# Mutating a minibinder against a Limnobacter globin

The target is a globin from Limnobacter sp. CACIAM 66H1, and the sequence used may be one domain of the protein. The site is a mostly helical surface with hydrophobic side chains flanked by polar and charged ones.

Target sequence: MKSIRSFVAAIAIIMSIPLSAQAGSEKSLYEQLGGKESIRTVMDDFVVRLKADPRIGDQFAATNADRLASQLTDQVCEAAGGPCKYVGLDMKAAHAGMTITKAHFNALVEVLQVSMNAHSVPFDVQLEVLSMLAPMHRDVITVR

Starting minibinder, 80 residues: NLSEEELLEKALKLYEEIMEIIKEIREEFPEDEEAETYGNVARNYREKLEKLDKKTAVRDFRKFKRIVREYFEKLREEAQ

This is the structural model for those sequences.
């Protein structure tokens, strides 16, 4: 089994490529996502779609939607350079009682992209968000 | 000033380069599961390519290639 390490610090180092390295862009990822209220709107949409999805929704049936959306918002906001602090459980602890497969994680990513598309998040911004989330799959996937 | 056809060819080449990096990750790190997620996202975007603005698609695939390459470097560093 490979060493388990905090993804937050590693994600921050890997995602330190500034948007200013792209020609003509001066906006941070947080600003490109539209700030905390826009992120929350996407997360509310995502949580509704997630819980309704026939592939993975049963894993989240008992999960409080408002709390999940709030925690996801803080997580994305903080990772994107916003003013928020995620204070919930790390991803491994938060998913310890779940039976999340690789197929479930891929469906989760697809559902998130549907929500981001519904709220006009450009694909290049979606890639930044996915870069923050994809490393977390090792702590989210509980069944290999 | 690339034509739409030349931009499409460039975007497709970048897609192939992304998928090659993903293949290398899976060969060097056969227990890694994140690469499959990147592959699925790239394939889904590639399927829409004919309908997308081609300058935007080239920019997006360049960013995606950097993301996947940096992930590969991270895996190698963690394995050391």
């Amino acid at each position: 089994m490979k060493s388990i390490r905090s993804f937050v610090a590693a994600i921050a180092i890997i995602m330190s490529i500034p948007l200013s390295a792209q020609a003509g862009s001066e906006k941070s990822l947080y600003e490109q996502l539209g700030g905390k209220e826009s992120i929350r709107t996407v997360m509310d949409d995502f949580v509704v779609r997630l819980k309704a999805d026939p592939r993975i929704g049963d894993q989240f049936a008992a999960t409080n939607a408002d709390r999940l959306a709030s925690q996801l918002t803080d997580q994305v906001c903080e990772a994107a350079g916003g003013p928020c602090k995620y204070v919930g459980l790390d991803m491994k602890a938060a998913h310890a009682g779940m039976t999340i497969t690789k197929a479930h994680f891929n469906a989760l990513v697809e559902v998130l992209q549907v929500s981001m598309n519904a709220h006009s998040v450009p694909f290049d911004v979606q890639l930044e968000v996915l870069s923050m989330l994809a490393p977390m799959h090792r702590d989210v996937i509980t069944v290999r | 000033n690339l034509s739409e056809e030349e931009l499409l060819e460039k975007a497709l080449k970048l897609y192939e380069e992304i998928m090659e990096i993903i293949k290398e990750i899976r060969e060097e790190f056969p227990e890694d599961e994140e690469a499959e997620t990147y592959g699925n996202v790239a394939r889904n975007y590639r399927e829409k390519l004919e309908k997308l603005d081609k300058k935007t698609a080239v920019r997006d695939f360049r960013k995606f290639k950097r993301i996947v390459r940096e992930y590969f470097e991270k895996l190698r560093e963690e394995a050391q």

The starting design meets the target mainly through its second and third helices and the loop before helix 2. All structures here are computed, and every change in binding is a model's estimate rather than a measurement. Mutations are always in the binder, and each mutant is built on and compared with the current lead, initially the starting design.

## Glu34 to Arg, Val41 to Thr, Lys63 to Glu

In helix 2, Glu34 hydrogen-bonds to the target's His137, and Val41 rests against target Gln113, Phe123 and Leu130. Lys63, in helix 3, forms salt bridges with target Asp124 and Glu128.

The mutant ranks far worse and is dropped. It has no reliable docked structure. Placing Glu63 beside acidic residues and a hydroxyl against hydrophobic ones could both be costly.

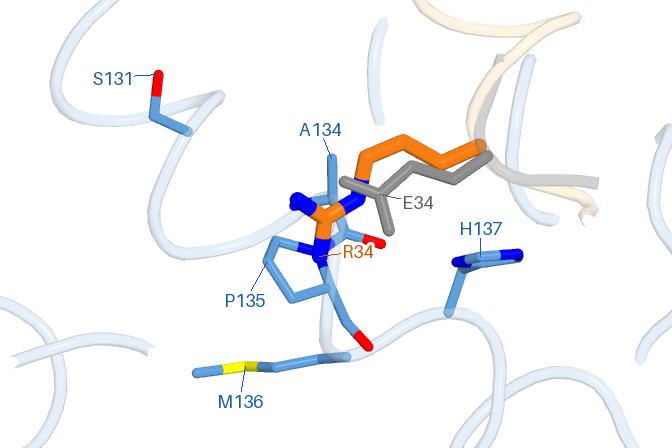
Glu34 to Arg, overlaid on the earlier design's pose near target Ala134, Pro135 and His137, with the old side chain gray, the new one orange and target residues blue. Only one of the repeated predictions is pictured each time, with dashes for its possible hydrogen bonds; a bond that most other predictions lack is treated as absent in the text.

## Tyr45 to Phe, Glu70 to Phe

Tyr45, in helix 2, lies against the target's Phe123. Glu70, in helix 3, has no persistent partner on the target.

The pair is predicted to weaken binding greatly, and the model cannot place the binder with confidence. The original contacts offer little explanation, since Phe45 retains the aromatic ring.

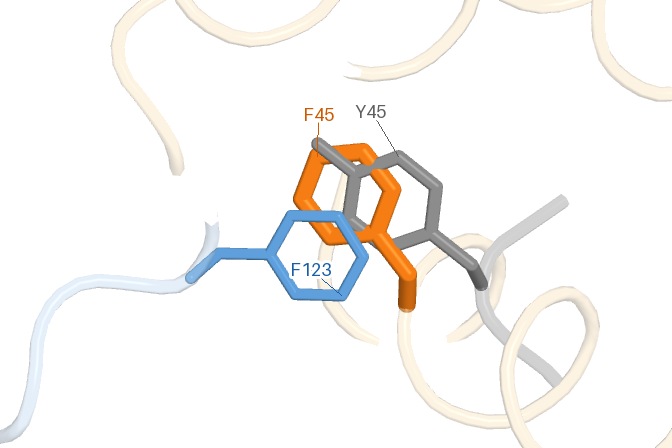
Tyr45 to Phe, with target Phe123.

## Glu33 to Asp, Lys63 to Asn, Phe64 to Met

The loop residue Glu33 touches the target's Lys102 and pairs with its Arg144. Lys63 bridges to target Asp124 and Glu128, while Phe64 contacts target Leu127.

This mutant ranks worse, and its position on the target is uncertain. Neutral Asn63 cannot form salt bridges, which is one possible cause.

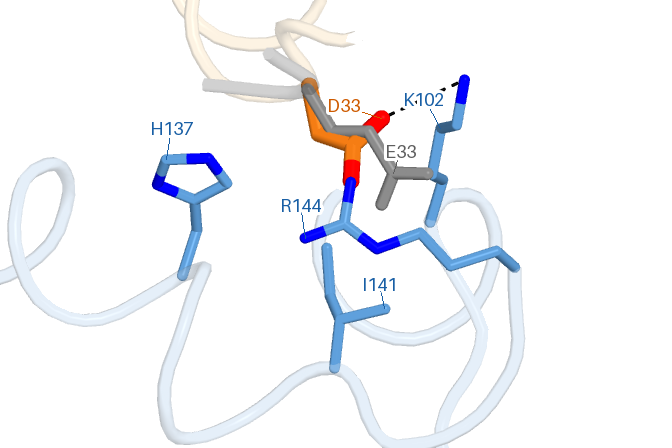
Glu33 to Asp, with target Lys102, His137, Ile141 and Arg144.

## Tyr45 to Phe, Lys63 to Tyr

Tyr45 contacts the target's Phe123. Besides its salt bridges, Lys63 donates a hydrogen bond to the backbone of target Asp124.

Predicted binding falls sharply, and no dependable pose emerges. Tyrosine probably suits the acidic patch less well than lysine, but Phe45 may share the blame.

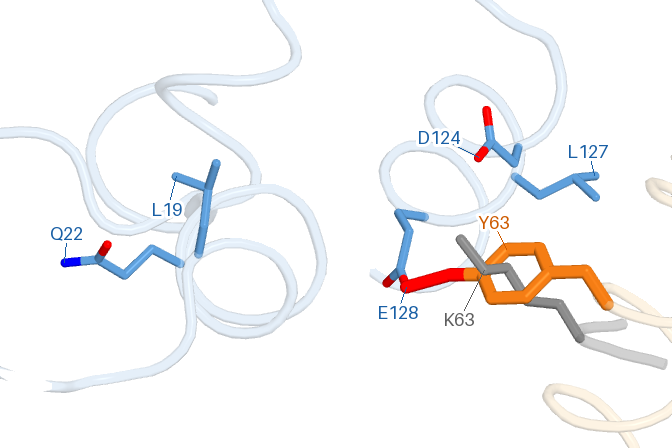
Lys63 to Tyr, with target residues including Asp124, Leu127 and Glu128.

## Asp60 to Phe, Glu70 to Met

Both positions are in helix 3. Asp60 touches the target's Phe123 and sits near the like charge of its Asp124, whereas Glu70 makes no lasting contact.

The combination is predicted to be very harmful, leaving the binding mode unresolved. Phe60 removes a likely repulsion, but its ring may be too bulky here, or losing Glu70 may matter indirectly.

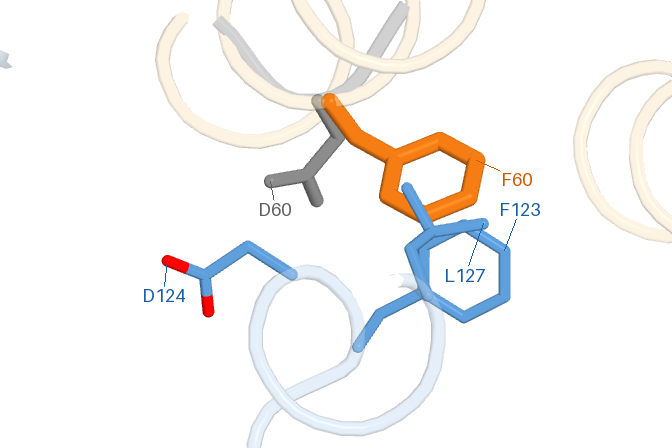
Asp60 to Phe, overlaid on the earlier design's pose near target Phe123, Asp124 and Leu127.

## Glu36 to Gln, Ile67 to Val

Glu36, in helix 2, forms a salt bridge with the target's Lys102. Ile67, in helix 3, leans on target Leu127.

Although both mutations are conservative, the mutant ranks much worse and lacks a trustworthy pose. Gln36 gives up a charge and Val67 some hydrophobic reach, and either loss could be responsible.

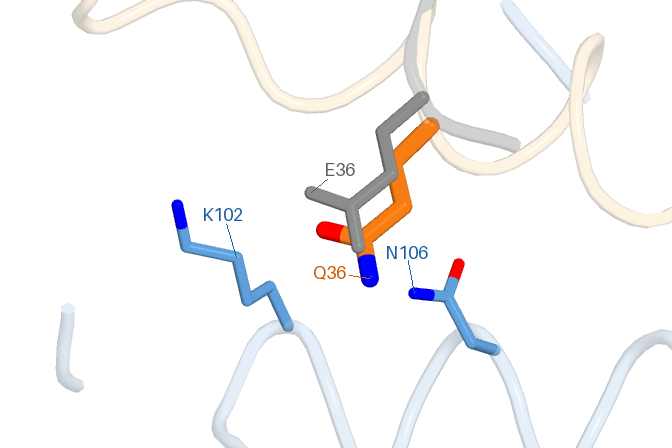
Glu36 to Gln, with target Lys102 and Asn106.

## Glu34 to Ser, Lys74 to Arg

Glu34 lies against the target's Ala134, Pro135 and His137, hydrogen-bonding to the histidine. Lys74, in helix 3, only grazes target Pro135.

These mutations are predicted to strengthen binding, and the mutant becomes the current lead. Ser34 just brushes target Ala134 and His137, Arg74 stays marginal, and binder Phe64 gains contact with target Phe123. Perhaps a charge at position 34 costs more than its hydrogen bond returns, though Arg74 could also contribute.

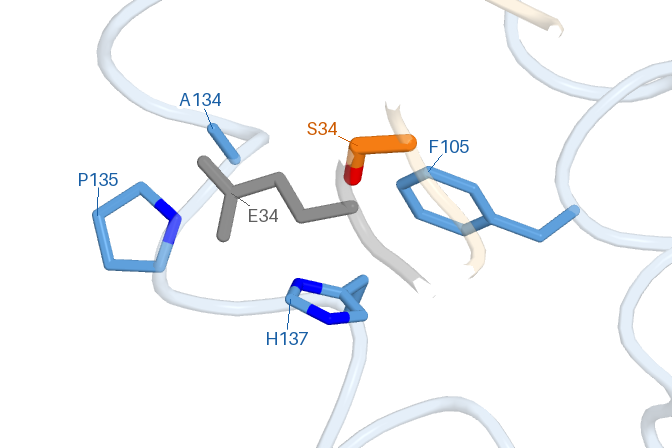
Glu34 to Ser, with target Phe105, Ala134, Pro135 and His137.

## Glu33 to Asp, Val41 to Phe

In the current lead, Glu33 touches the target's Lys102, His137 and Ile141. Val41 sits against target Gln113, Phe123 and Leu130.

The mutant ranks worse and is set aside. Yet Asp33 keeps those neighbors and adds a backbone hydrogen bond to target His137, Phe41 extends to target Val109 and Gln126, and binder Lys63 reaches target Leu127. These added contacts do not explain the decline.

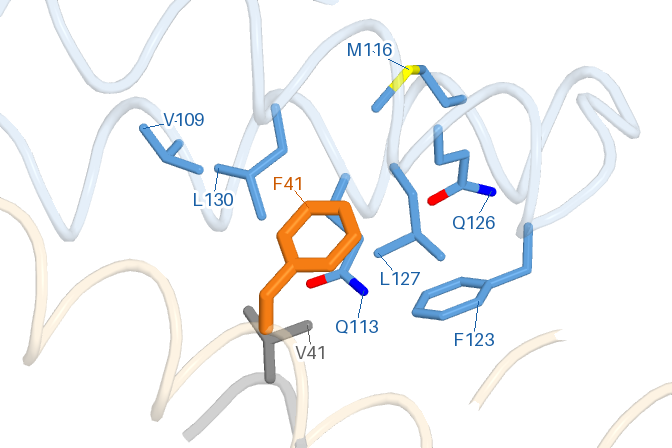
Val41 to Phe, with target residues including Val109, Gln113, Phe123 and Leu130.

## Lys63 to Leu, Ile67 to Leu

Lys63 bonds to the backbone of the target's Asp124 and pairs with its Glu128. Ile67 contacts target Leu127.

A large loss of binding is predicted, with no convincing placement of the binder. Leu63 can make neither polar interaction, consistent with the other replacements of this lysine. The different branching of Leu67 may also disturb packing.

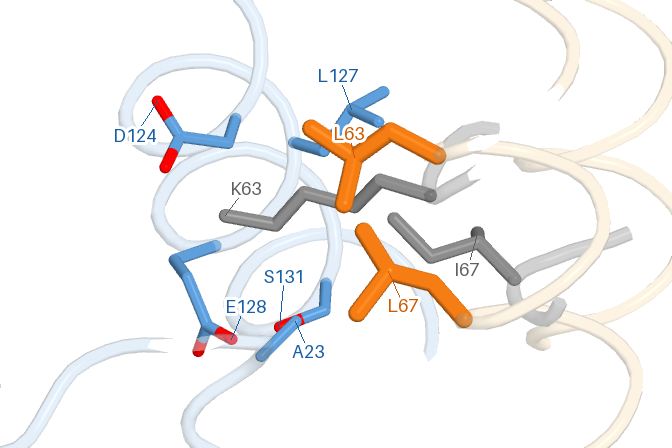
Lys63 to Leu and Ile67 to Leu, with target residues including Asp124, Leu127 and Glu128.

## Tyr38 to Trp, Tyr45 to Phe

Both tyrosines are in helix 2, with Tyr38 against the target's Ala134 and Tyr45 against its Phe123.

The pair is predicted to be harmful. Each new ring keeps its partner, but binder Ile67 loses target Leu127, and binder Asp60 now presses against the like-charged target Asp124. The larger tryptophan may shift helix 3. Phe45 is also suspect, as every mutant carrying it has ranked lower.

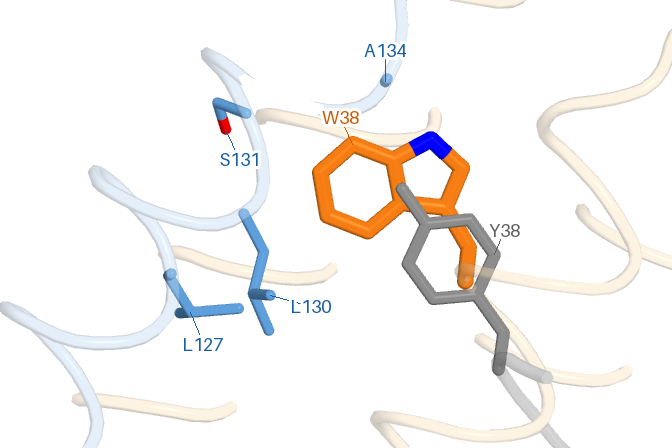
Tyr38 to Trp, with target Leu127, Leu130, Ser131 and Ala134.

## Ser34 to Phe, Val41 to Phe

Ser34 hardly reaches the target's Ala134 and His137. Two helical turns along, Val41 contacts target Gln113, Phe123 and Leu130.

This mutant ranks better and takes over as the current lead. Phe34 settles among the target's Phe105, Leu130, Leu133, Ala134 and His137. Phe41 spreads to target Val109, Met116, Gln126 and Leu127, and its backbone hydrogen-bonds to target Gln113. Binder Asn44 also bonds to that glutamine, while binder Tyr38 leaves target Ala134.

The rings likely bury hydrophobic surface that the smaller residues left uncovered. Since Phe41 ranked worse alongside Asp33 and Ser34, any benefit from it may depend on Phe34.

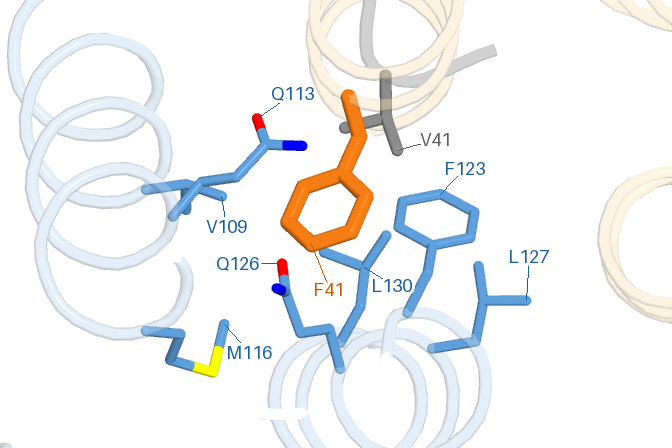
Val41 to Phe, with target residues including Val109, Met116, Phe123, Leu127 and Leu130.

## Lys13 to Glu, Glu33 to Asp

Lys13, in helix 1, makes no regular contact with the target. Glu33 touches target Lys102 and Ile141 and forms a salt bridge with target Arg144.

Predicted binding is essentially unchanged, so the current lead stays. Glu13 remains off the interface, and Asp33 touches only target Lys102. The bridge to target Arg144 therefore seems dispensable in this setting.

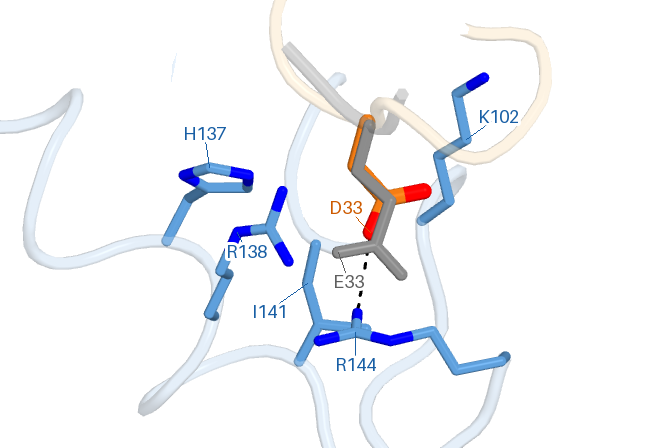
Glu33 to Asp, with target residues including Lys102, Ile141 and Arg144.

## Phe34 to Ala, Ile67 to Ser

Phe34 fills the space among the target's Phe105, Leu130, Leu133, Ala134 and His137. Ile67 rests on target Leu127.

The mutant ranks far worse. Ala34 reaches only target Ala134, and Ser67 presents a small polar group to target Leu127. Binder Lys63 also loses its backbone hydrogen bond to target Asp124. New salt bridges, from Lys63 to that aspartate and from binder Glu78 to target Arg138, apparently cannot make up for the lost hydrophobic packing.

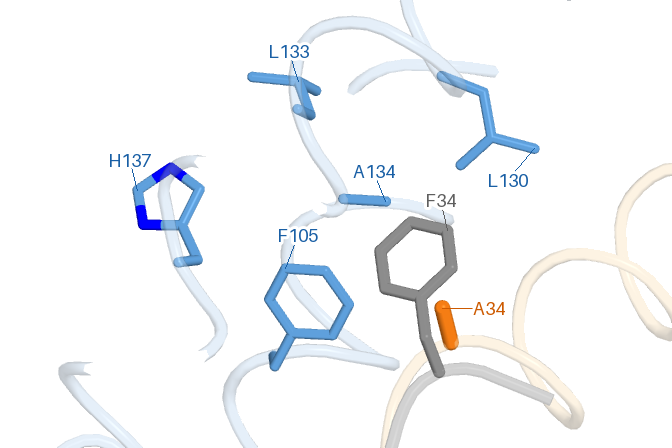
Phe34 to Ala, with target Phe105, Leu130, Leu133, Ala134 and His137.

## Asn1 to Gln, Glu33 to Asp

Asn1, at the binder's N terminus, has no stable target contact. Glu33 lies by target Lys102 and Ile141 and pairs with target Arg144.

The mutations are predicted to be harmless but bring no gain, and neither is kept. Gln1 finds no partner, while Asp33 preserves the glutamate's contacts, including the salt bridge. Either acid appears to suit this loop.

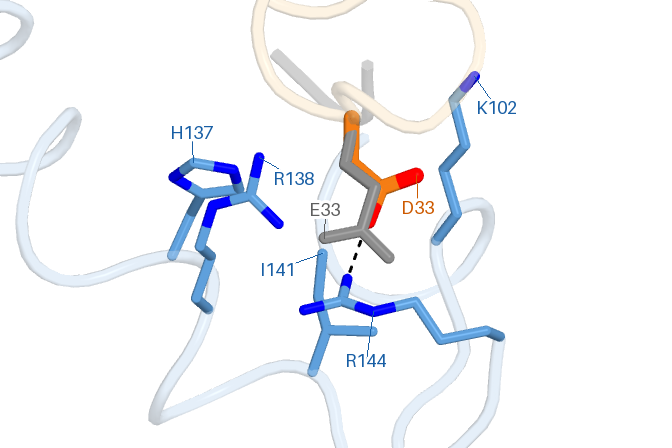
Glu33 to Asp, with target residues including Lys102, Ile141 and Arg144.

## Glu36 to Asp, Tyr38 to His, Phe41 to His

In the current lead, Glu36 hydrogen-bonds to the target's Asn106 and Tyr38 touches its Leu130. Phe41 covers the patch around target Val109, Met116, Phe123 and Leu127.

Together these changes are predicted to weaken binding severely, and the docking becomes unreliable. Polar histidines are probably poor substitutes against this nonpolar surface, and the shorter Asp36 may fall short of its partner.

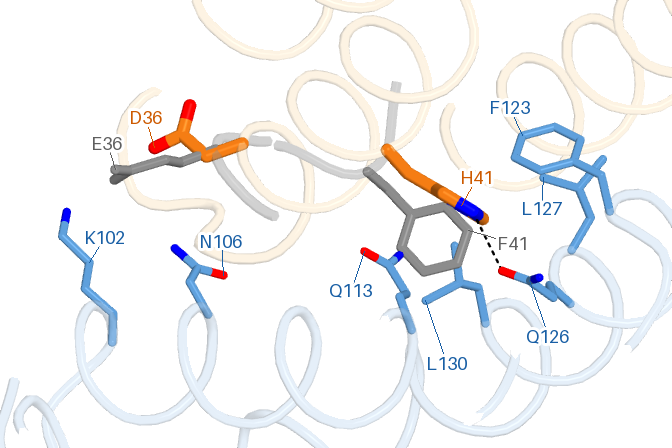
Phe41 to His and Glu36 to Asp, with target residues including Asn106, Phe123, Leu127 and Leu130.

## Thr37 to Ser, Lys48 to Leu

Thr37, in helix 2, hydrogen-bonds to the target's Asn106 and touches its Val109. Lys48, farther along, skims target Asn117.

The mutant ranks about level with the current lead and is not adopted. Ser37 keeps both interactions, Leu48 has no consistent contact, and the backbone of binder Asp32 gains a hydrogen bond to target Lys102. The hydroxyl at position 37 seems to matter more than the methyl group.

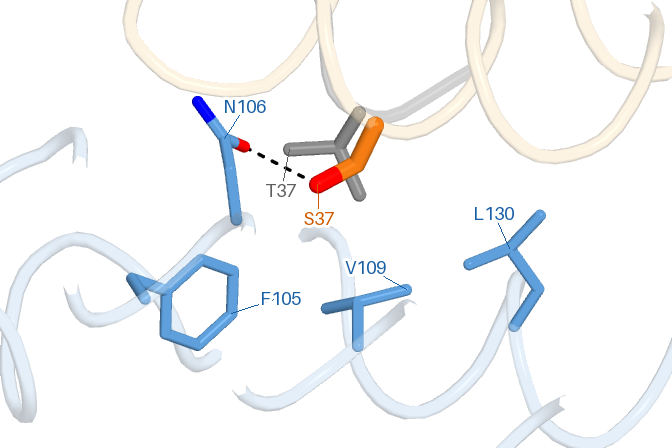
Thr37 to Ser, with target Phe105, Asn106, Val109 and Leu130.

## Glu33 to Asp, Asp60 to Asn

Glu33 contacts the target's Lys102 and Ile141 and bridges to its Arg144. Asp60 lies against target Phe123, near the negative charge of target Asp124.

Stronger binding is predicted, making this mutant the current lead. Asp33 pairs with both target Lys102 and Arg144 and also touches target His137. Asn60 keeps the contact with target Phe123 without the charge conflict. Because Asp33 gave no gain in earlier combinations, Asn60 is the likelier cause, though it is not tested alone. Unlike phenylalanine, it removes the charge without adding bulk.

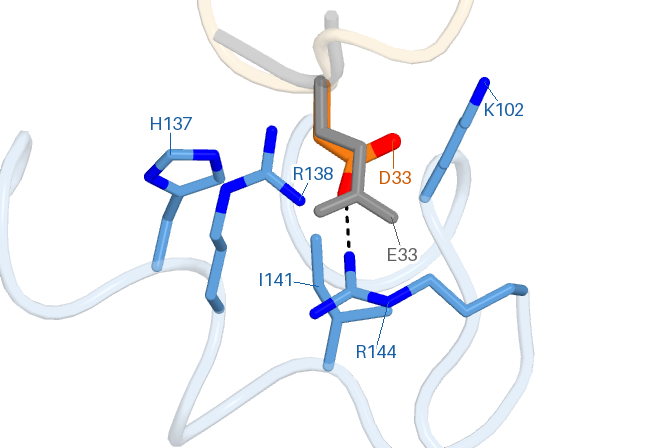
Glu33 to Asp, with target residues including Lys102, His137 and Arg144.

## Asn1 to Gln, Ile22 to Val, Gly39 to Ala

Asn1 is at the terminus, Ile22 in helix 1 and Gly39 in helix 2. None is in sustained contact with the target.

The ranking hardly moves, and the current lead stands. The new side chains also stay off the interface. Binder Phe64 picks up target Leu130 while binder Glu36 loses its hydrogen bond to target Asn106, shifts that may be minor or may cancel.

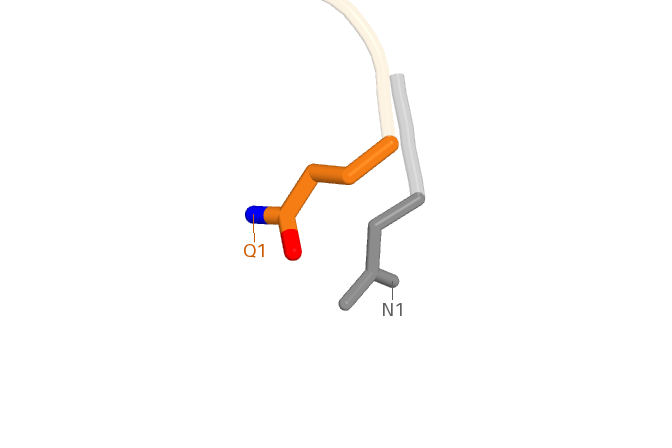
Asn1 to Gln, with no target residue near enough to draw.

## Ile22 to Val, Tyr38 to Met, Lys55 to Glu

Tyr38 lies against the target's Leu130. Neither Ile22 nor Lys55, in helix 3, engages the target steadily.

The set is predicted to be helpful, and all three mutations are kept. Met38 makes only glancing contact with target Leu130, and Val22 and Glu55 have no regular partners. Binder Thr37 gains target Phe105, binder Phe64 gains target Leu130, and binder Glu36 loses its bond to target Asn106.

The last two shifts also appeared in the previous mutant without benefit. Flexible methionine may let its neighbors settle more closely than a ring does, but an indirect effect of Glu55 is also possible.

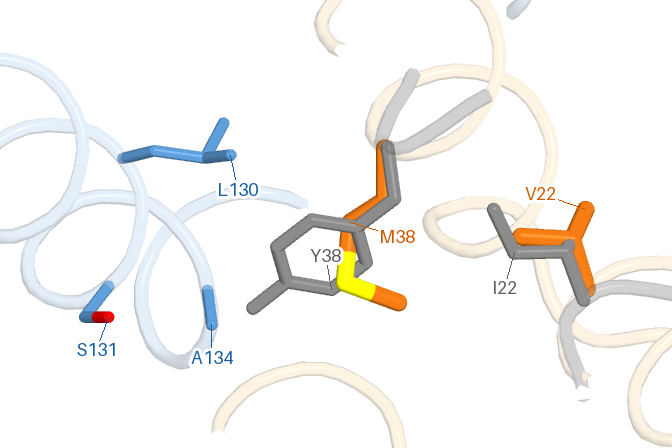
Tyr38 to Met and Ile22 to Val, with target Leu130, Ser131 and Ala134.

## The final design

This last mutant is the best overall. It ranks far better than the start, and its interface is predicted with confidence. It carries Val22, Asp33, Phe34, Met38, Phe41, Glu55, Asn60 and Arg74.

Final sequence: NLSEEELLEKALKLYEEIMEIVKEIREEFPEDDFAETMGNFARNYREKLEKLDKETAVRNFRKFKRIVREYFERLREEAQ

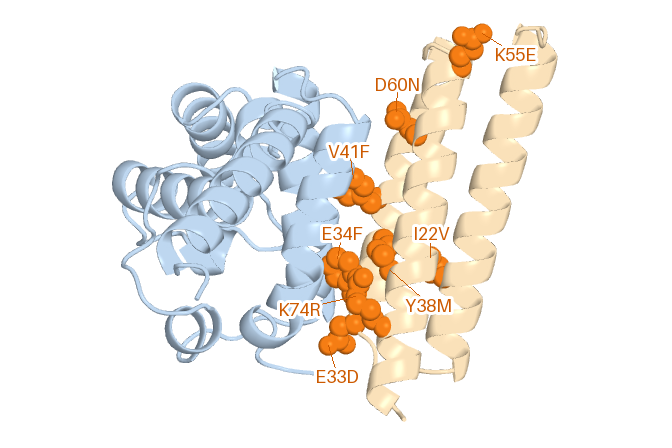
The final complex, with the target pale blue, the binder pale orange and side chains that differ from the start as orange spheres.

## What this target wants from a binder

The predictions favor large hydrophobic side chains at the center of the interface. Binder Phe34 fits among target Phe105, Leu130, Leu133 and His137, and its companion Phe41 spans target Val109, Met116, Phe123 and Leu127. Binder Tyr45, Phe64 and Ile67 complete the cover over target Phe123 and Leu127.

Around this core, the predictions favor matching polar groups. Binder position 33 takes either acid near target Lys102 and Arg144, and Glu36 pairs with the same lysine. Position 37 suits a small hydroxyl residue facing target Asn106, and binder Asn44 bonds to target Gln113. Near target Asp124 and Glu128, the favored binder has lysine at 63 and a small neutral amide at 60.

The changes to avoid in the binder are charge or a cavity at 34, polar residues at 41, tryptophan or histidine at 38, and replacement of Tyr45, Lys63 or Ile67. Every mutant combines several mutations, so these preferences for individual positions remain inferences from predicted binding.